# Mutating a nanobody against a Burkholderiaceae protein

The target is a carboxypeptidase regulatory-like domain-containing protein from Burkholderiaceae.

Target sequence: MKISWTGLFLALYWSLTSALAQTTSLLPETKNINGLMYMTGGIGSEESEAMQELGKKWPLLVEFSQDHPQRALWISDVQIKLSKKGSKTPSLEIVTEGPILLIDLPPGEYTIDAVFEGRPLKRNIKIEASKSNQLNLMWPIVK

Starting nanobody: EVQLVESGGGVVQPGGSLRLSCVASRISISDALIAWYRQTPGNQRDWLATILDKLYIGYADSVKGRFTVSRDNAKNTVYLQMNSLRPEDTALYYCRDAPSDYWGQGTLVTVSS

The two are predicted to dock like this:
Amino acid sequence: MKISWTGLFLALYWSLTSALAQTTSLLPETKNINGLMYMTGGIGSEESEAMQELGKKWPLLVEFSQDHPQRALWISDVQIKLSKKGSKTPSLEIVTEGPILLIDLPPGEYTIDAVFEGRPLKRNIKIEASKSNQLNLMWPIVK
Amino acid sequence: EVQLVESGGGVVQPGGSLRLSCVASRISISDALIAWYRQTPGNQRDWLATILDKLYIGYADSVKGRFTVSRDNAKNTVYLQMNSLRPEDTALYYCRDAPSDYWGQGTLVTVSS
């Protein structure tokens, strides 16, 4: 019989108690720029599903994709610049680390400038208090 | 309108502990996205910790391992347990309801010998 099963059970027990105590182990690292809390990631089905579930209650969820003949493909390495309407200085300027971005954004009007492989997209968005907001940015297929 | 009232601030020696409370009205904290911040004079508010239901708890690196956020749904209250306090933890502490962007009035914590 495998003696490693007892050691595996203890290691599994420790991992389970850690995961139950901090459900955020399925989530990417929380980051903060200029007082704005955000998470970027969604690599793998467990992390992406956890971020999407959290996004139902998060002020802003953004998903990034590229169009494809059968269905859109999730992408990463998108350069994001988020600015308040009328502001010259961006509130958030990052590069995504996966297809999903969660941002704790105060209510107001904003512009999102996104660049994927040198191709820009721009969206104006209104963040409404006490509502979850979702945005999908999709780039056309490259021929 | 959402209302949040912080309490539990005070004077404590280095290495001591305090528990801050954030009592909510007009929202249920069981569904709320509540965050703790602190502010020193002349500086921006610093994010410390966030709690959302059973789905999410996150901490800033500067307080990981020393601060713990929790909630008591029956009392509609979010707590910030602060252990191993240092003089640099001296600040005005706020709780915030993220979706509404409502901030409490703050509670002062002073860590001094």

All structures and outcomes here are computed predictions, and none has been checked by experiment.

1. Problem: What does Y56W do in the binder's CDR2? Solution: The modelled interaction gets far weaker, so the starting design remains the incumbent, the best so far. Tyrosine nestles against target L27, M39, L54 and W58 and hydrogen-bonds to T30. With tryptophan, the binder cannot be placed reliably, perhaps because the larger ring does not fit.

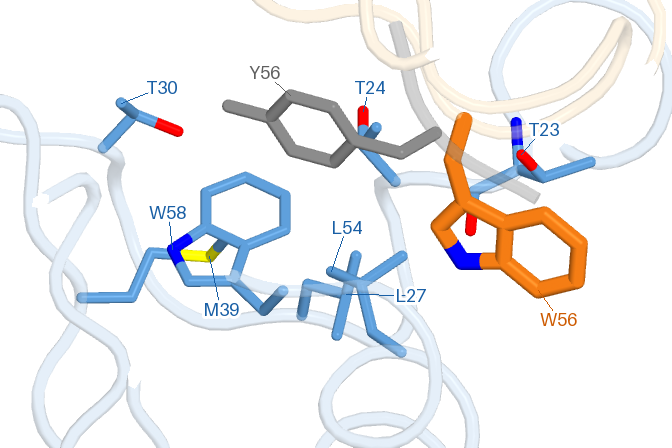
Y56W overlaid on the earlier pose near target L27, T30, M39, L54 and W58, with the old side chain gray, the new one orange and target residues blue. Here and below, any dashes link polar atoms that lie close in one sampled model; the discussion ignores those that don't recur across predictions.

2. Problem: How does A98V fare in CDR3? Solution: It is predicted to be helpful, and this design becomes the incumbent. Alanine only grazes target D104, whereas valine reaches M37 and P59, nonpolar partners that probably suit its branched hydrocarbon. Elsewhere, binder D31 gains a backbone hydrogen bond to target K57, and binder K64 a salt bridge with target E29. Binder L52 leaves target L54, and binder D53 loses its salt bridge with target K57.

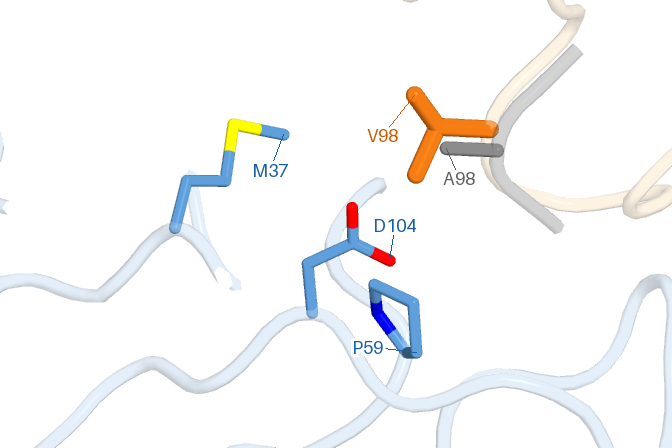
A98V beside target M37, P59 and D104.

3. Problem: What happens with Y56D? Solution: A weaker binder is expected, and the incumbent stays. Aspartate holds none of tyrosine's contacts steadily, although binder I57 gains a backbone hydrogen bond to target T30. A short, charged group seems ill suited to the greasy patch around target L27 and L54.

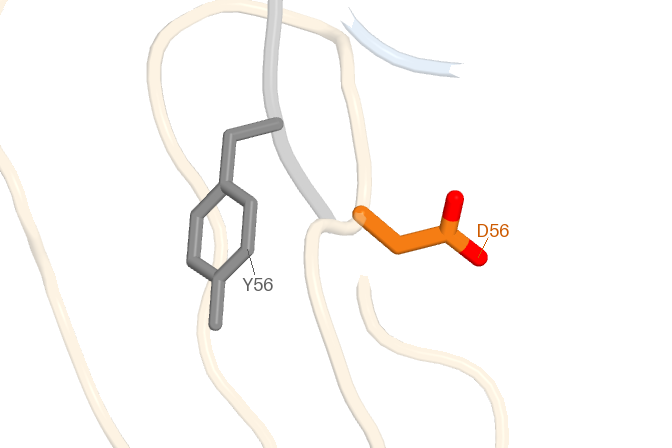
Y56D with the old binder overlaid on the new pose and no target residue near enough to draw.

4. Problem: What is the effect of D101G in CDR3? Solution: The mutation is predicted to be very harmful and is dropped. Aspartate rests against target P107, while the glycine design has no dependable pose. Removing the side chain may both cost that contact and loosen the loop.

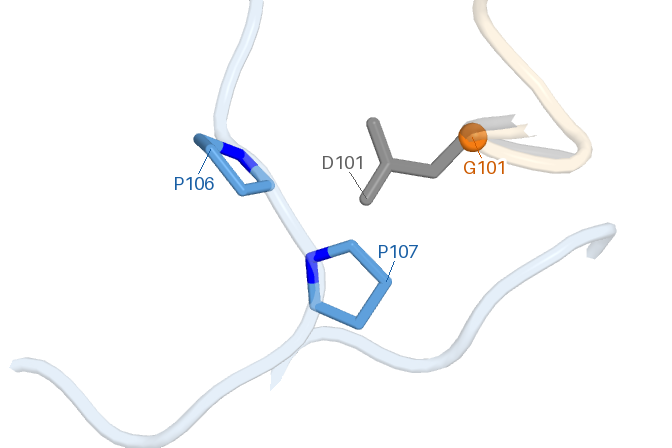
D101G overlaid on the earlier pose, beside target P106 and P107.

5. Problem: How does CDR3 respond to P99L? Solution: The modelled interaction gets stronger, and P99L joins A98V in the incumbent. Proline's contact is a backbone-to-backbone hydrogen bond with target S130. Leucine keeps it and also lies against target K57, W58 and P59. Covering that largely nonpolar surface is the likely benefit.

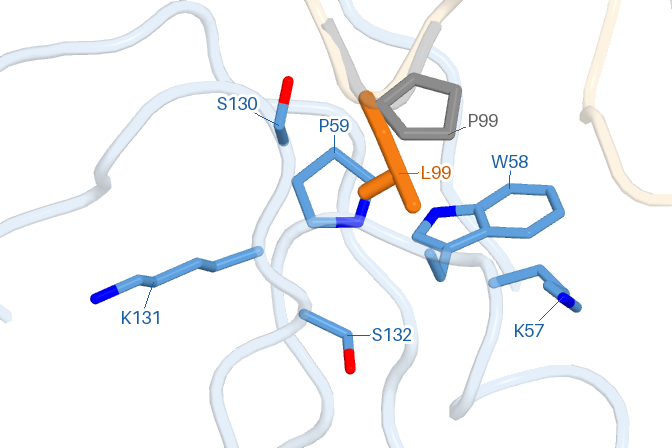
P99L with target K57, W58, P59 and S130.

6. Problem: What does L33Q do in CDR1? Solution: This design is expected to be a much weaker binder and is set aside. Leucine sits against target W58, whereas glutamine hydrogen-bonds to the backbone of target K57. The polar bond apparently cannot replace hydrophobic contact with the ring.

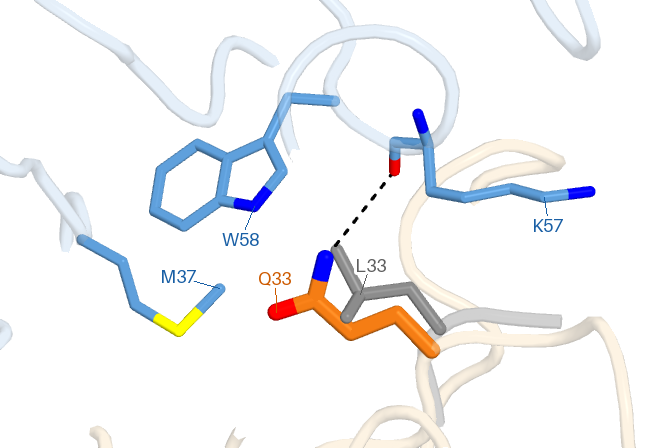
L33Q near target M37, K57 and W58.

7. Problem: How does D101N compare with the incumbent? Solution: It is predicted to be harmless but no real gain, so aspartate stays. Asparagine touches target P107 just as aspartate does. Together with D101G, this suggests that the side chain's shape matters more than its charge.

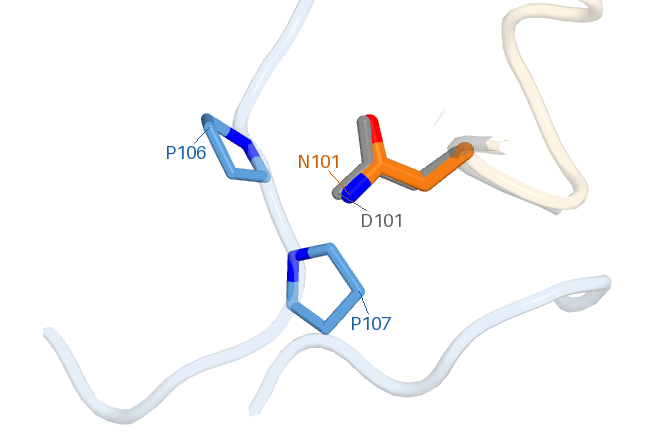
D101N next to target P106 and P107.

8. Problem: What comes of Y56S? Solution: The modelled interaction weakens sharply, and tyrosine is retained. Serine merely brushes target L27 and L54, giving up M39, W58 and the hydrogen bond to T30. Binder L52 picks up target L54, and binder L99 adds target S130 and S132, but these apparently cannot make up for the missing ring.

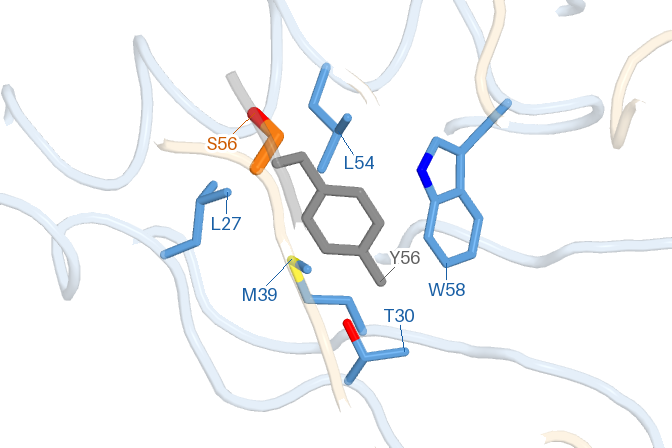
Y56S among target L27, T30, M39, L54 and W58.

9. Problem: How does L99Y fare? Solution: Predicted to be very harmful, it is discarded. Tyrosine keeps the backbone bond to target S130, hydrogen-bonds further to that backbone and leans on S130 and K131. However, it abandons target K57, W58 and P59, probably the costlier change. Target K57 also trades contact with binder L52 for binder L33.

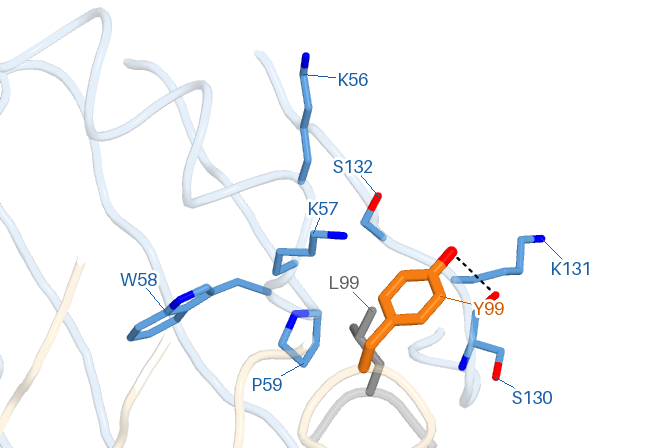
L99Y with target K57, W58, P59, S130 and K131.

10. Problem: What happens with D31W in CDR1? Solution: A far weaker binder is expected, leaving the incumbent in place. The backbone hydrogen bond to target K57 survives, and binder L99 gains contact with target S132. These contacts do not explain the decline.

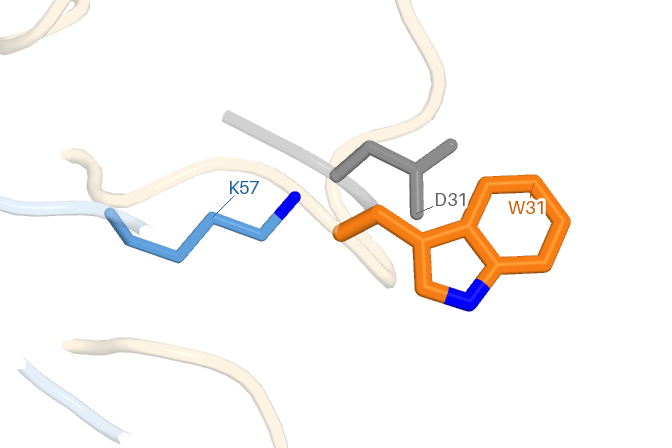
D31W beside target K57.

11. Problem: What is the effect of V98M? Solution: The modelled interaction gets much weaker, so valine stays. In the incumbent, valine touches target M37, P59 and D104, and methionine exchanges P59 for W58. Binder L99 gains target S130, and binder D101 gains target P106. Valine may simply be the better fit, with alanine too small and methionine too long and flexible.

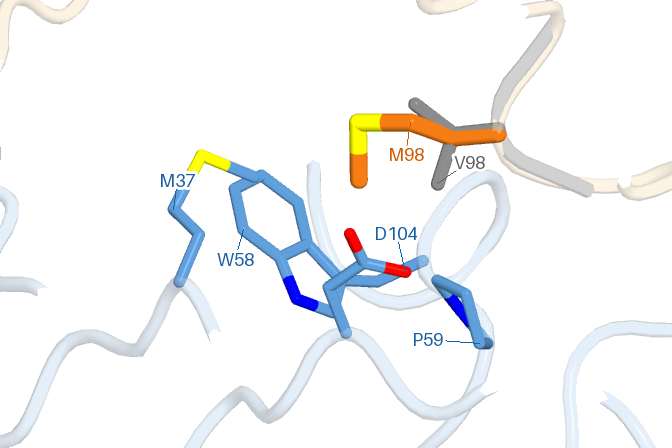
V98M among target M37, W58, P59 and D104.

12. Problem: How does CDR2 respond to T50I? Solution: The mutation is predicted to be harmful and is not kept. Both side chains meet target M37. With isoleucine, though, binder V98 loses target M37, and binder L99 loses target P59 while gaining S130. The extra bulk may disturb how CDR3 settles.

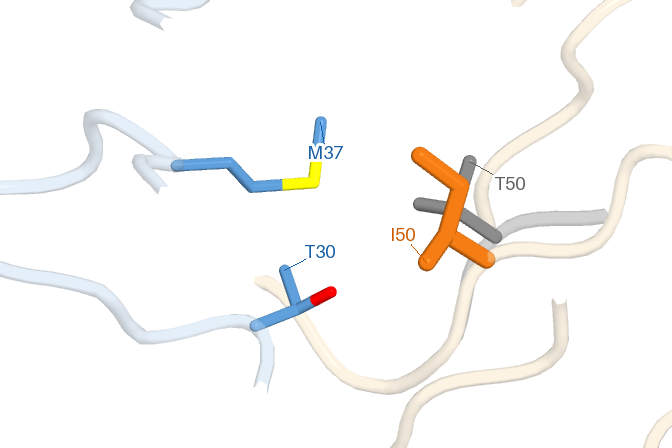
T50I near target T30 and M37.

13. Problem: What does L99N do? Solution: This design is expected to bind more weakly, and the incumbent stands. Asparagine preserves the backbone bond to target S130 and rests against that residue, but lets go of K57, W58 and P59. A polar amide is probably a poor match for that surface.

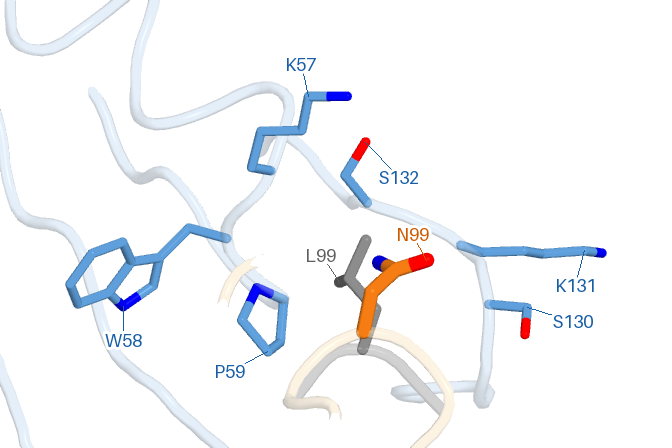
L99N alongside target K57, W58, P59 and S130.

14. Problem: What comes of L99M? Solution: The modelled interaction is essentially unchanged, and leucine is retained. Methionine keeps leucine's contacts and also spreads over target S130, K131 and S132. Across the variants here, covering target K57, W58 and P59 seems to be what counts.

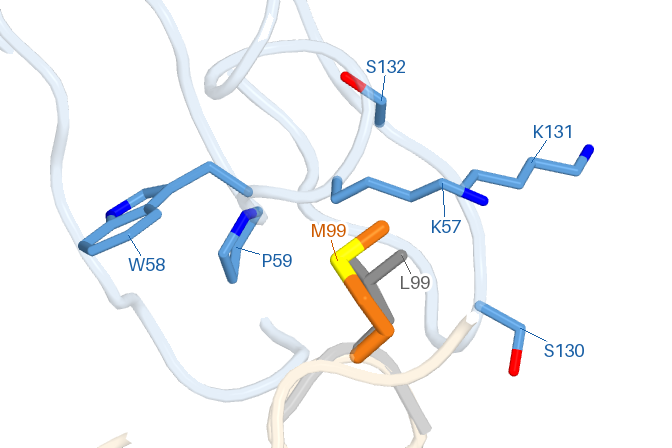
L99M with target K57, W58, P59, S130, K131 and S132.

15. Problem: How does G58A fare in the binder's CDR2? Solution: A stronger binder is expected, and this design becomes the incumbent. Glycine scarcely reaches target T30, while alanine sits against it. The methyl group may fill a small gap or steady the backbone. The gain comes despite losing the salt bridge between binder K64 and target E29.

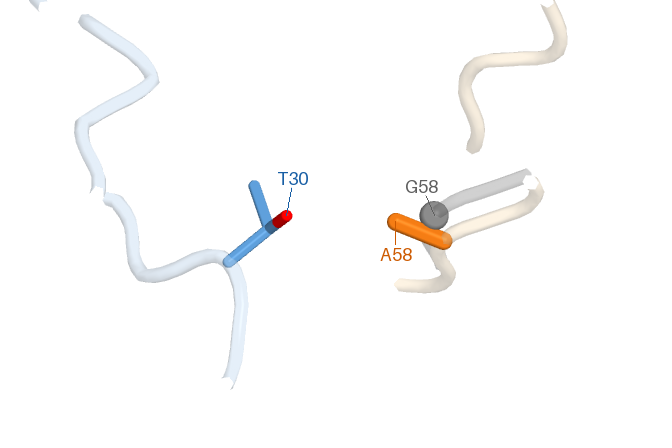
G58A next to target T30.

16. Problem: What happens with D31Y? Solution: It is predicted to be very harmful, so aspartate stays. As with tryptophan, the backbone hydrogen bond to target K57 persists, and the contacts offer no explanation. Aspartate's charge or its influence on loop shape might matter.

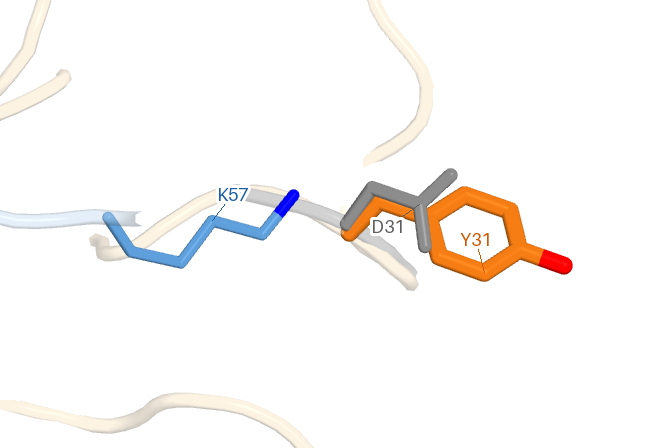
D31Y beside target K57.

The best design overall is A98V/P99L/G58A. It is expected to be a far stronger binder than the starting nanobody, and its interface is predicted with confidence.

Final nanobody: EVQLVESGGGVVQPGGSLRLSCVASRISISDALIAWYRQTPGNQRDWLATILDKLYIAYADSVKGRFTVSRDNAKNTVYLQMNSLRPEDTALYYCRDVLSDYWGQGTLVTVSS

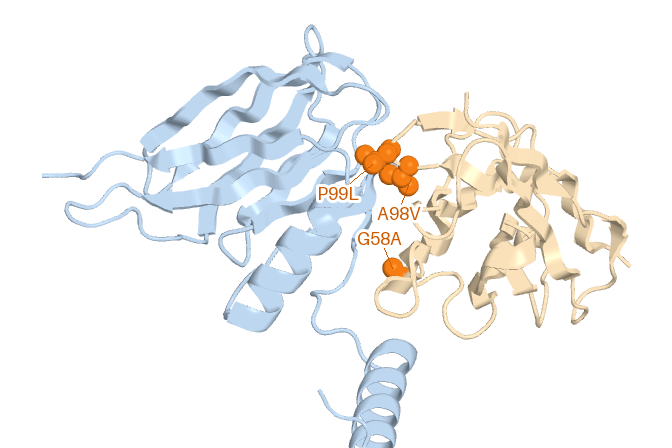
The final complex, with the target pale blue, the binder pale orange and the A98V/P99L/G58A side chains as orange spheres.

The predictions favor a binder that closely covers the nonpolar surface around target M37, L54, W58 and P59. On the binder, that means tyrosine at 56 for both packing and hydrogen bonding, leucine at 33, compact valine at 98, and leucine or methionine at 99. At binder position 58, alanine does better than glycine, while at 101 either aspartate or asparagine serves against target P107. In the final model, binder W47 also lies against target T30, N32 and M37, and binder Y37 and R96 make polar contacts with target D104, although no mutation tests their importance.

The predictions disfavor shrinking or enlarging binder Y56, polar amides at 33 and 99, tyrosine at 99, aromatic rings at 31, extra bulk beyond T50 and V98, and glycine at 101. They favor modest nonpolar additions that preserve the central packing, since new hydrogen bonds elsewhere do not appear to repay its loss.